Target: the bacterial hydrogenase maturation factor HypA.

Target sequence: MHETALMTNLLAIVERAARDGGGGAVRVVHARIGEFAGVNVEALRFAFEALSPGTAAAGGRLECEIVPLRLRCRSCGADGPSSEFVLACGACGSTDMEIVGGREMEVDYILTDDEPPESGAGR

Starting nanobody, numbered sequentially: QVQLVESGGGLVQAGGSLRLSCTASGRTSSIYQMAWFRQAPGKEREFLATVYWSDGSTYYMDSVKGRFTISRDKGKNTVYLQMDSLKPEDTAVYYCTAVYRGGEYTPYWGQGTQVTVSS

Modelled complex:
């Protein structure tokens, strides 16, 4: 359910981008998915297979890039990957942390061809 | 509702051992990371050790490395802190924390459990 709603939104973005690019069939949807976004990537892939028929992305594939969590301490400004932070800033002990990467849920780019997409009956 | 419940604290003699447990309830499918902190009287809260929930990788502060071991049981939504070679300086309230995916990187805190190490 959650990933189905997310995929509906992603496919709307893909359809808009395909229209703006001349209306060709979308062969690849490349998405950036933050590890901290609360998204089950396997469920997202399943939703793509279920919902992409009948869209510009019919017959295409979803590629997911997993973006690691990155943090910045709001107190002292130290930043880095979450593995260098441990619920607290190692330099100053503050727990006031800002997420600066790892919450992504976006289409990074699409790859198209010149032909119209198939009408959702398969490839 | 998220709830973290610590147990296992108590009085122990120097050189002894204790095992702390903390069980999470609520949002347990979204746990990203759990950790242990402590606060001694008159001191600021101190990070000790953390475990990342999916792969079980760990990180320790130098002050406890080699003496304390953090571990988790995903099936019980429980994190442990095995404390060995305890010293009077380890006397503190020990807090369990958890961070959950899909929100801010902000820990939820347990109520704490007292550990007292006598000489």
């Amino acid at each position: 359910m959650h990933e189905t709603a997310l995929m509906t939104n992603l496919l709307a973005i893909v359809e808009r981008a395909a229209r703006d690019g001349g209306g060709g069939a979308v062969r690849v949807v490349h998405a950036r998915i933050g590890e901290f976004a609360g998204v089950n990537v396997e469920a997202l892939r399943f939703a793509f297979e279920a919902l992409s028929p009948g869209t510009a992305a019919a017959g295409g594939r979803l590629e997911c890039e997993i973006v690691p969590l990155r943090l910045r301490c709001r107190s002292c400004g130290a930043d880095g990957p979450s593995s260098e932070f441990v619920l607290a800033c190692g330099a100053c002990g503050s727990t006031d942390m800002e997420i600066v990467g790892g919450r992504e849920m976006e289409v990074d780019y699409i790859l198209t061809d010149d032909e119209p997409p198939e009408s959702g009956a398969g490839r | 509702q998220v709830q973290l419940v610590e147990s296992g604290g108590g009085l122990v003699q120097a050189g002894g051992s204790l095992r702390l447990s903390c069980t999470a309830s609520g949002r347990t499918s979204s746990i990203y990371q759990m950790a242990w902190f402590r606060q001694a009287p008159g001191k600021e809260r101190e990070f000790l050790a953390t475990v990342y929930w999916s792969d079980g990788s760990t990180y320790y502060m130098d002050s406890v490395k080699g003496r304390f071991t953090i571990s988790r049981d995903k099936g019980k939504n429980t994190v442990y802190l095995q404390m060995d070679s305890l010293k009077p300086e380890d006397t503190a309230v020990y807090y369990c924390t958890a961070v959950y995916r899909g929100g801010e990187y902000t820990p939820y805190w347990g109520q704490g459990t007292q550990v007292t190490v006598s000489s």

All structures and binding outcomes here were computed, not measured.

## Mutant 1: V99R, R101I

Judged against the starting nanobody, the first reference, the V99R/R101I mutant's predicted hold on HypA was far looser. Both original CDR3 residues had rested against target Phe36. The mutant could not be placed reliably, so the cost of putting a charge at position 99, beside that ring, was only a possible explanation.

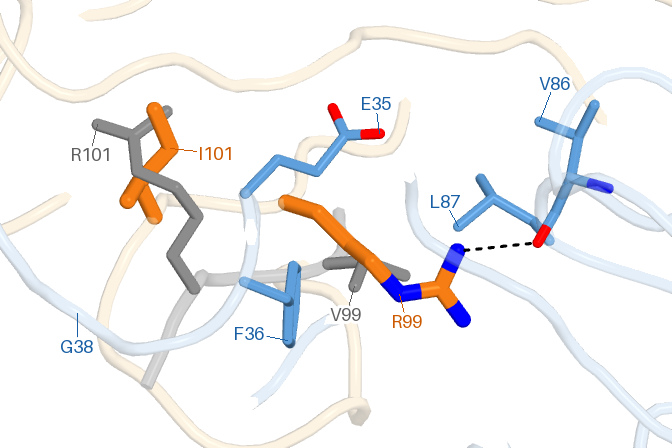
V99R and R101I near target Glu35, Phe36 and Leu87, with old side chains gray, new ones orange and target residues blue. Dashes in these pictures mark polar contacts in a single prediction; a bond that most other predictions lack is treated as absent in the text.

## Mutant 2: A35R, V99F

The computed affinity of A35R/V99F came out far behind the reference. Ala35 in CDR1 had grazed target Leu87, and binder Val99 had met target Phe36. No dependable complex emerged; either larger side chain may have crowded this hydrophobic region.

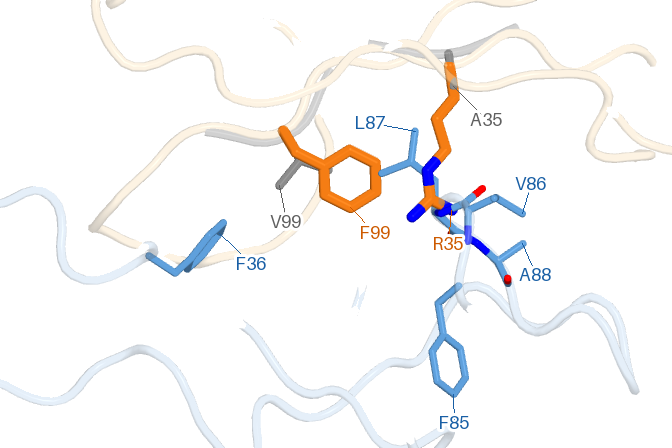
A35R and V99F, overlaid on the earlier pose, near target Phe36, Val86 and Leu87.

## Mutant 3: G103S, E104P

The G103S/E104P mutant was expected to bind less avidly than the reference. Proline removed the carboxylate that binder Glu104 had paired with target Arg103, while serine replaced a glycine making only glancing contacts. Both may also have restricted CDR3's shape, though the binding geometry was uncertain.

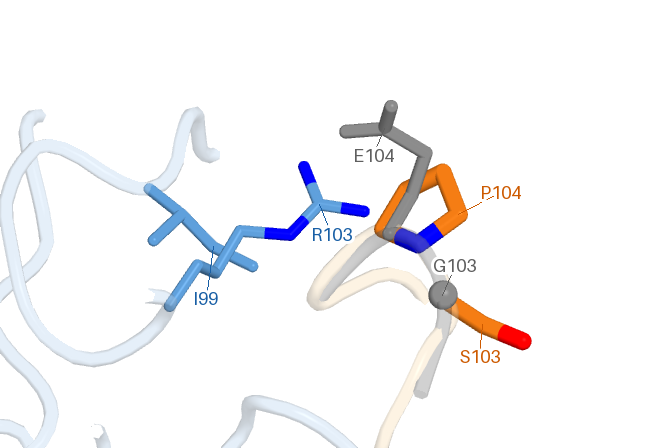
G103S and E104P near target Ile99 and Arg103.

## Mutant 4: Q33A, Y59R, V99L

With Q33A, Y59R and V99L, the nanobody was predicted to bind far more tightly, and this became the reference. In CDR2, Tyr59 had leaned on target Val86; Arg59 lay along target Glu84 and hydrogen-bonded to the backbone of Val86 and Ala88. Binder Leu99 kept valine's contact with target Phe36 and also reached Leu87, while position 33 switched from target Leu87 to Val86.

Nearby packing shifted too: binder Tyr32 gained target Ser82 and Val86, while binder Phe47 and Thr50 left Val86. The hydrogen bonds and leucine's longer reach plausibly helped, but no mutation was tested alone.

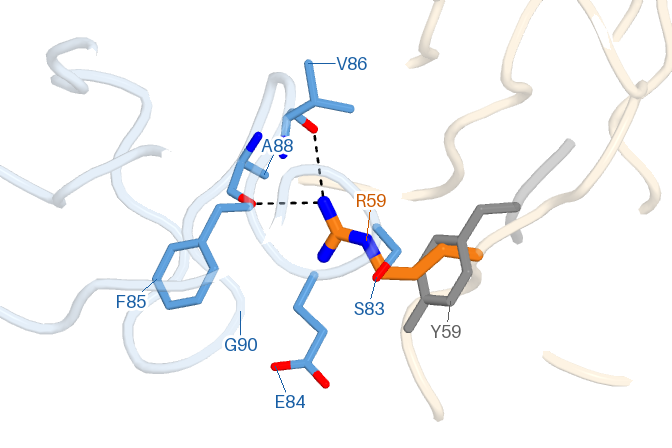
Y59R near target Glu84, Val86 and Ala88.

## Mutant 5: R59F, L99I

With R59F and L99I, modelled binding deteriorated sharply versus the reference. Binder Ile99 retained leucine's partners, target Phe36 and Leu87. Binder Phe59 touched target Glu84 and Gly90 but could not donate arginine's hydrogen bonds. That loss seemed the likelier cause, although isoleucine's branching may have mattered.

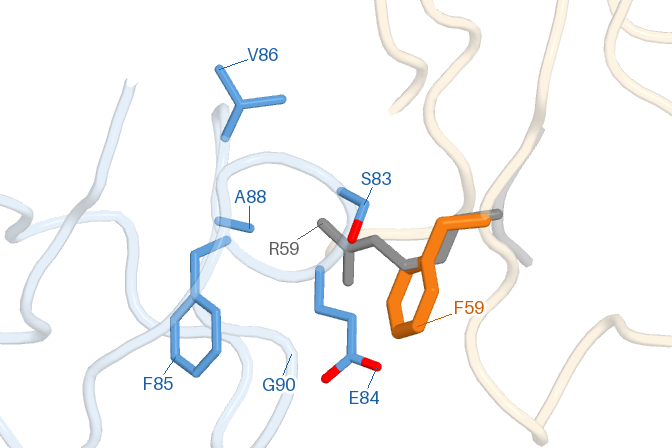
R59F near target Glu84, Val86, Ala88 and Gly90.

## Mutant 6: Y52F, R59Y

Compared with the reference, Y52F/R59Y had a looser predicted grip. Binder Phe52 preserved the packing but lacked the hydroxyl that had bonded to the backbone of target Ser82 and Ser83. Binder Tyr59 stayed against target Glu84 without arginine's backbone bonds, and the salt bridge to target Arg103 also disappeared. Packing apparently could not replace these polar contacts.

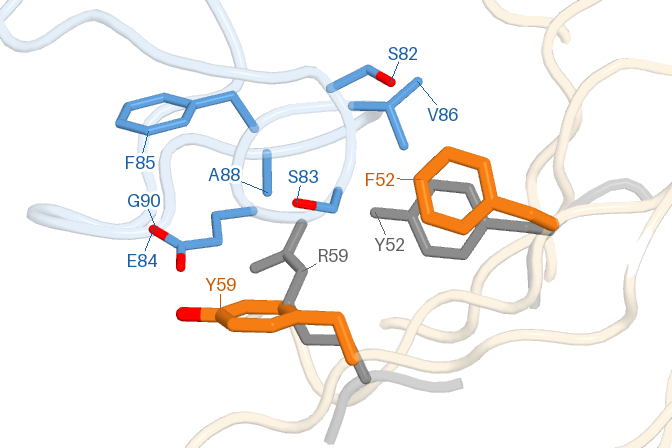
Y52F and R59Y near target Ser82, Ser83, Glu84 and Val86.

## Mutant 7: R101W, G102A, Y105L

The predicted affinity of R101W/G102A/Y105L fell far behind the reference, where binder Arg101 formed a salt bridge with target Glu35 and binder Gly102 skimmed target Phe36. Binder Tyr105 had covered target Leu71, Met97 and Ile99 while hydrogen-bonding to the Leu87 backbone. Leucine's side chain could not do both jobs, but without a trustworthy structure the cause stayed open.

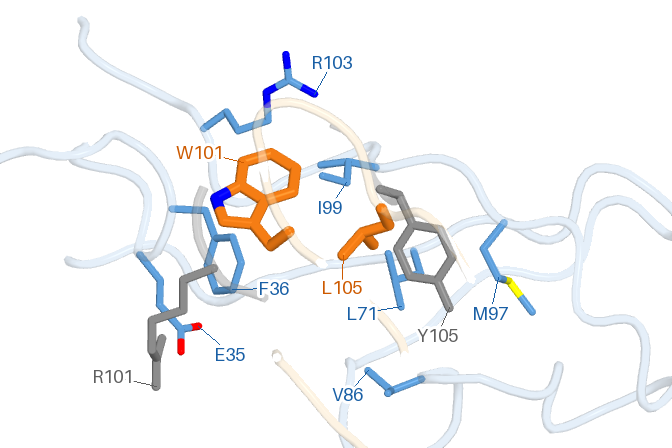
Y105L and R101W near target Glu35, Phe36, Leu71 and Met97.

## Mutant 8: R59S, A98D

R59S/A98D was expected to bind much less avidly than the reference. Its placement was unreliable, but serine was probably too short to reproduce binder Arg59's bonds to the target backbone. Aspartate also introduced a charge where binder Ala98 had brushed the hydrophobic target Leu87.

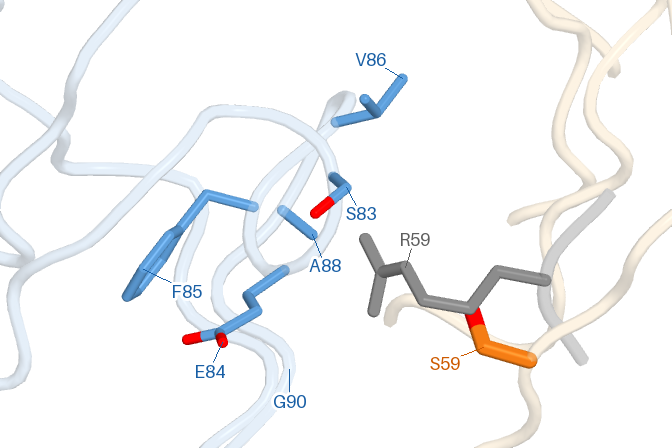
R59S near target Glu84, Val86 and Ala88.

## Mutant 9: M34F, G102R, Y105I

Once M34F, G102R and Y105I were introduced, predicted binding became far weaker. Binder Met34 and Gly102 had made only marginal contacts, so their replacements may have disturbed the nanobody's core or loop. The ring and hydroxyl of binder Tyr105 were again removed. No convincing complex was available to separate these effects.

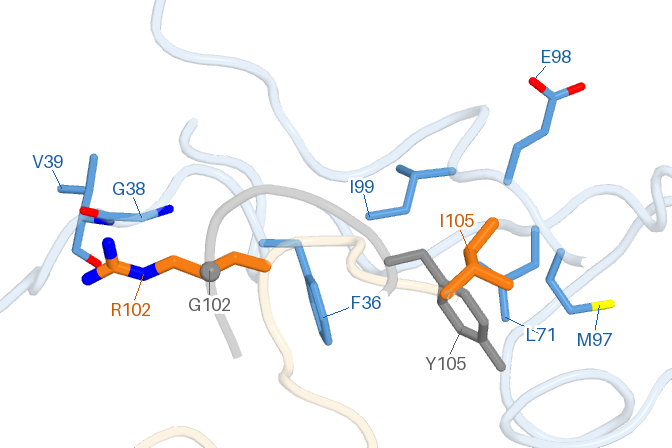
Y105I and G102R, overlaid on the earlier pose, near target Phe36, Leu71 and Met97.

## Mutant 10: Y52H

With Y52H alone, computed binding improved, giving a new reference. Binder Tyr52 had spanned target Ser82, Ser83 and Val86; the smaller histidine touched and hydrogen-bonded to just Ser82. Binder Arg59 gained a bond to the backbone of target Ser83, and the backbone of binder Gly103 gained one to target Arg103. A compact polar ring may have let the interface settle more closely.

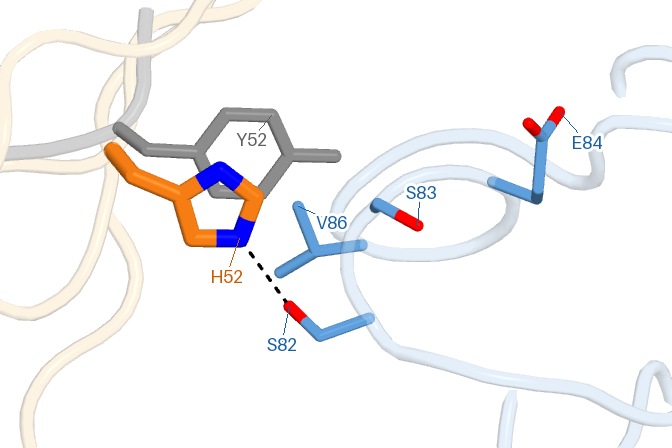
Y52H near target Ser82, Ser83 and Val86.

## Mutant 11: L99Y, R101K

The modelled hold of L99Y/R101K was looser than the reference's. Binder Tyr99 kept target Phe36 and Leu87 and added Val86, while binder Lys101 lay against Phe36 without arginine's salt bridge to target Glu35. Binder Tyr32 also stopped packing against Glu35. Despite its wider reach, tyrosine may have been too bulky or polar for position 99.

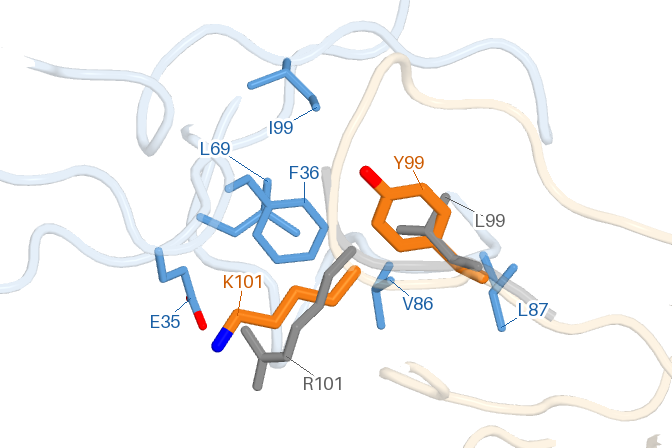
L99Y and R101K near target Glu35, Phe36, Val86 and Leu87.

## Mutant 12: D55G

The computed affinity of D55G came out about even with the reference, and it was not kept. Neither aspartate nor glycine at this CDR2 position made lasting contact with HypA, consistent with the neutral result.

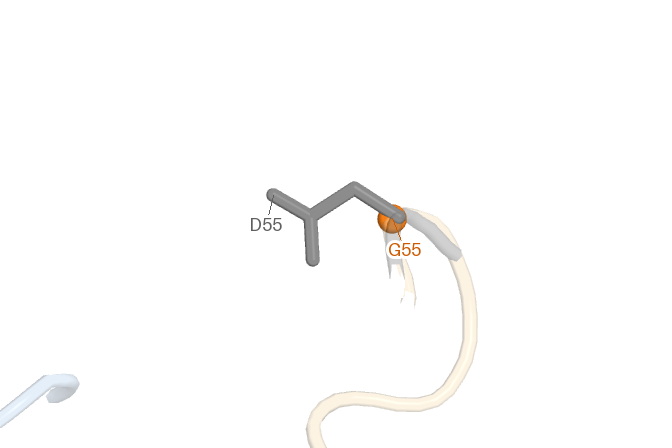
D55G, with no target residue close enough to draw.

## Mutant 13: R59Y, R101S

R59Y/R101S was predicted to bind less avidly than the reference. Binder Tyr59 hydrogen-bonded to the target backbone at Gly90, but gave up arginine's bonds at Ser83, Val86 and Ala88. Binder Ser101 exchanged the salt bridge to target Glu35 for contact with Phe36. A hydroxyl was probably a poor substitute for the guanidinium group at position 59.

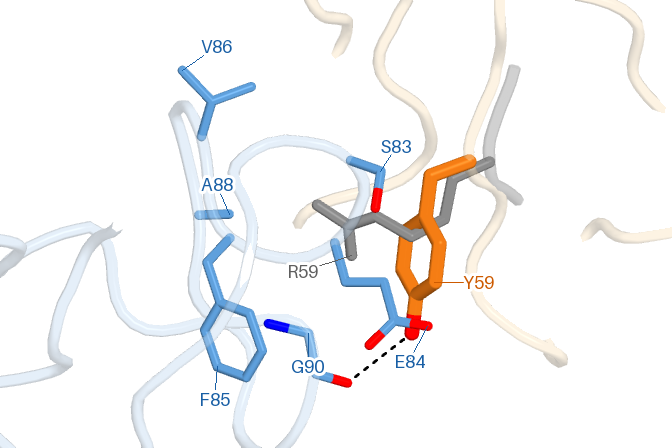
R59Y near target Ser83, Val86, Ala88 and Gly90.

## Mutant 14: R101A

Carrying R101A, the nanobody was expected to bind about as before, and the reference stood. The salt bridge to target Glu35 vanished, but binder Ala101 settled against target Phe36, and binder Gly102 formed a backbone-to-backbone hydrogen bond with that residue. The gains apparently offset the loss, suggesting that the missing bridge alone did not explain mutants 11 and 13.

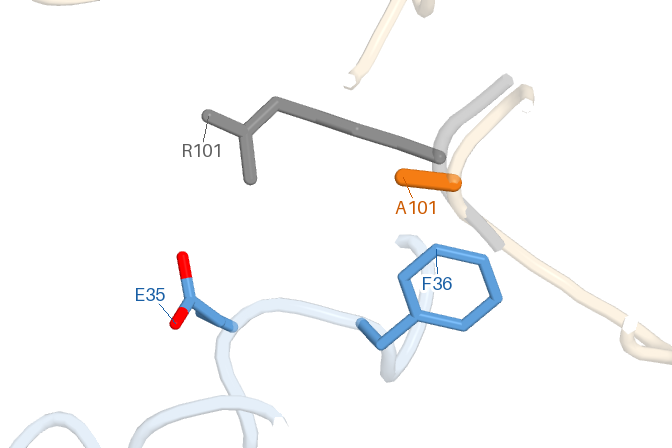
R101A near target Glu35 and Phe36.

## Mutant 15: R101A, T106E

With R101A and T106E together, predicted binding improved, and both entered the reference. Binder Ala101 and Gly102 engaged target Phe36 as in mutant 14. Since R101A alone had been neutral, the gain pointed to T106E or the pairing. The contacts did not explain it: neither residue at binder position 106 steadily touched HypA.

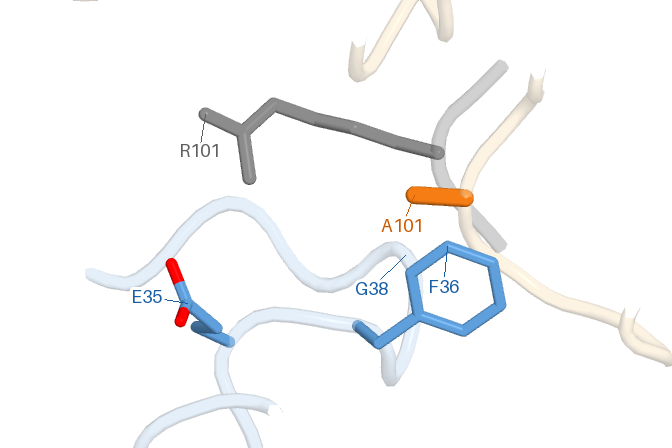
R101A near target Glu35, Phe36 and Gly38.

## Mutant 16: A101G, Y105K

Against the reference, the computed grip of A101G/Y105K was far looser. Binder Lys105 lost tyrosine's contacts with target Leu71, Met97 and Ile99 and its bond to Leu87, probably because a charged chain suited that hydrophobic patch poorly. Binder Gly101 only grazed target Phe36, and CDR3 lost both its backbone bond there and its salt bridge to target Arg103.

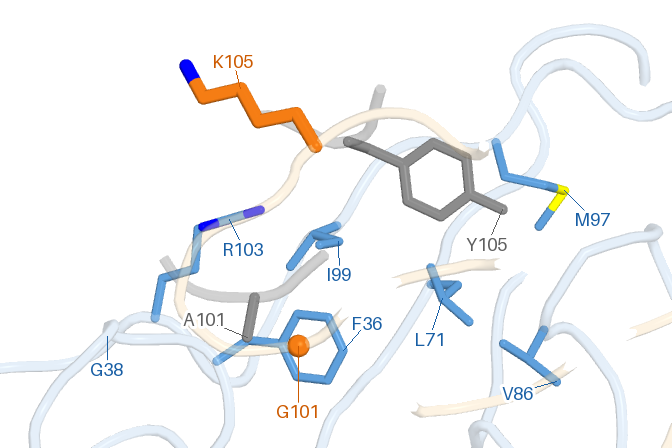
Y105K and A101G near target Phe36, Leu71, Met97 and Arg103.

## Mutant 17: T97P

The predicted affinity of T97P was roughly level with the reference, and it was not adopted. Binder Thr97 had rested on target Leu87, which proline scarcely reached, and binder Trp109 lost target Thr95. These contacts seemed to contribute little.

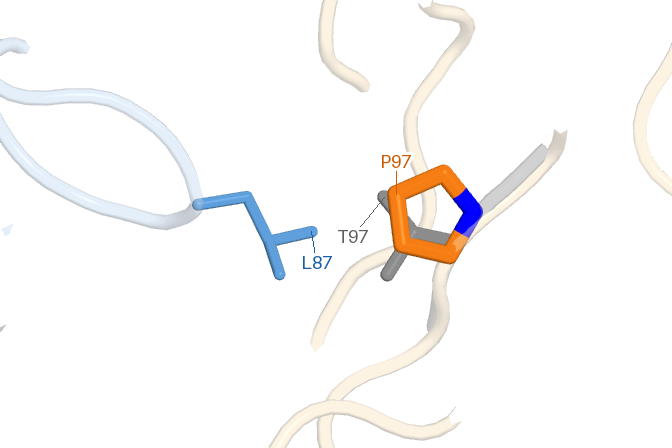
T97P near target Leu87.

## Final design and lessons

Mutant 15 was best overall, with far stronger predicted binding than the start and a confidently modelled interface. It carried Q33A, Y52H, Y59R, V99L, R101A and T106E.

Final sequence: QVQLVESGGGLVQAGGSLRLSCTASGRTSSIYAMAWFRQAPGKEREFLATVHWSDGSTRYMDSVKGRFTISRDKGKNTVYLQMDSLKPEDTAVYYCTALYAGGEYEPYWGQGTQVTVSS

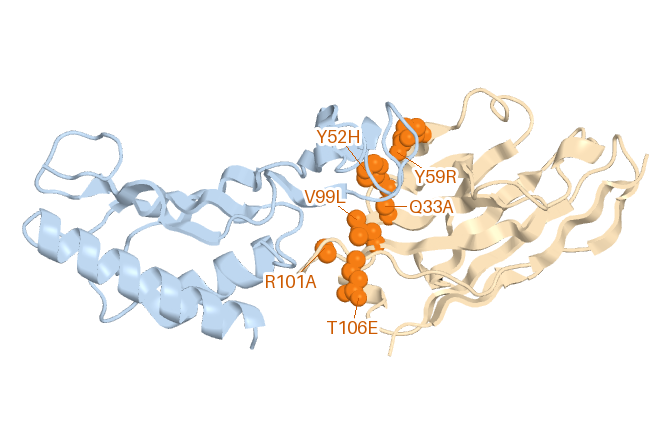
The final complex, with HypA pale blue, the nanobody pale orange and side chains that differ from the start as orange spheres.

Along HypA's Ser82–Ala88 stretch, the predictions favored hydrogen-bonding binder residues: arginine at 59 for the backbone and histidine at 52 for Ser82. Around target Phe36, Val86 and Leu87 they favored modest nonpolar side chains, with leucine at 99 and alanine at 33 and 101, the last paired with Glu106. Binder Tyr105 covered the Leu71/Met97/Ile99 patch, binder Glu104 paired with target Arg103, and binder Tyr32, never mutated, linked target Glu35 and Ser82.

The changes to avoid were replacing binder Arg59, Glu104 or Tyr105, placing arginine or an aromatic ring at 99, and adding charge at 35 or 98 beside target Leu87. The predictions disfavored all of these, though each was tested only alongside other mutations.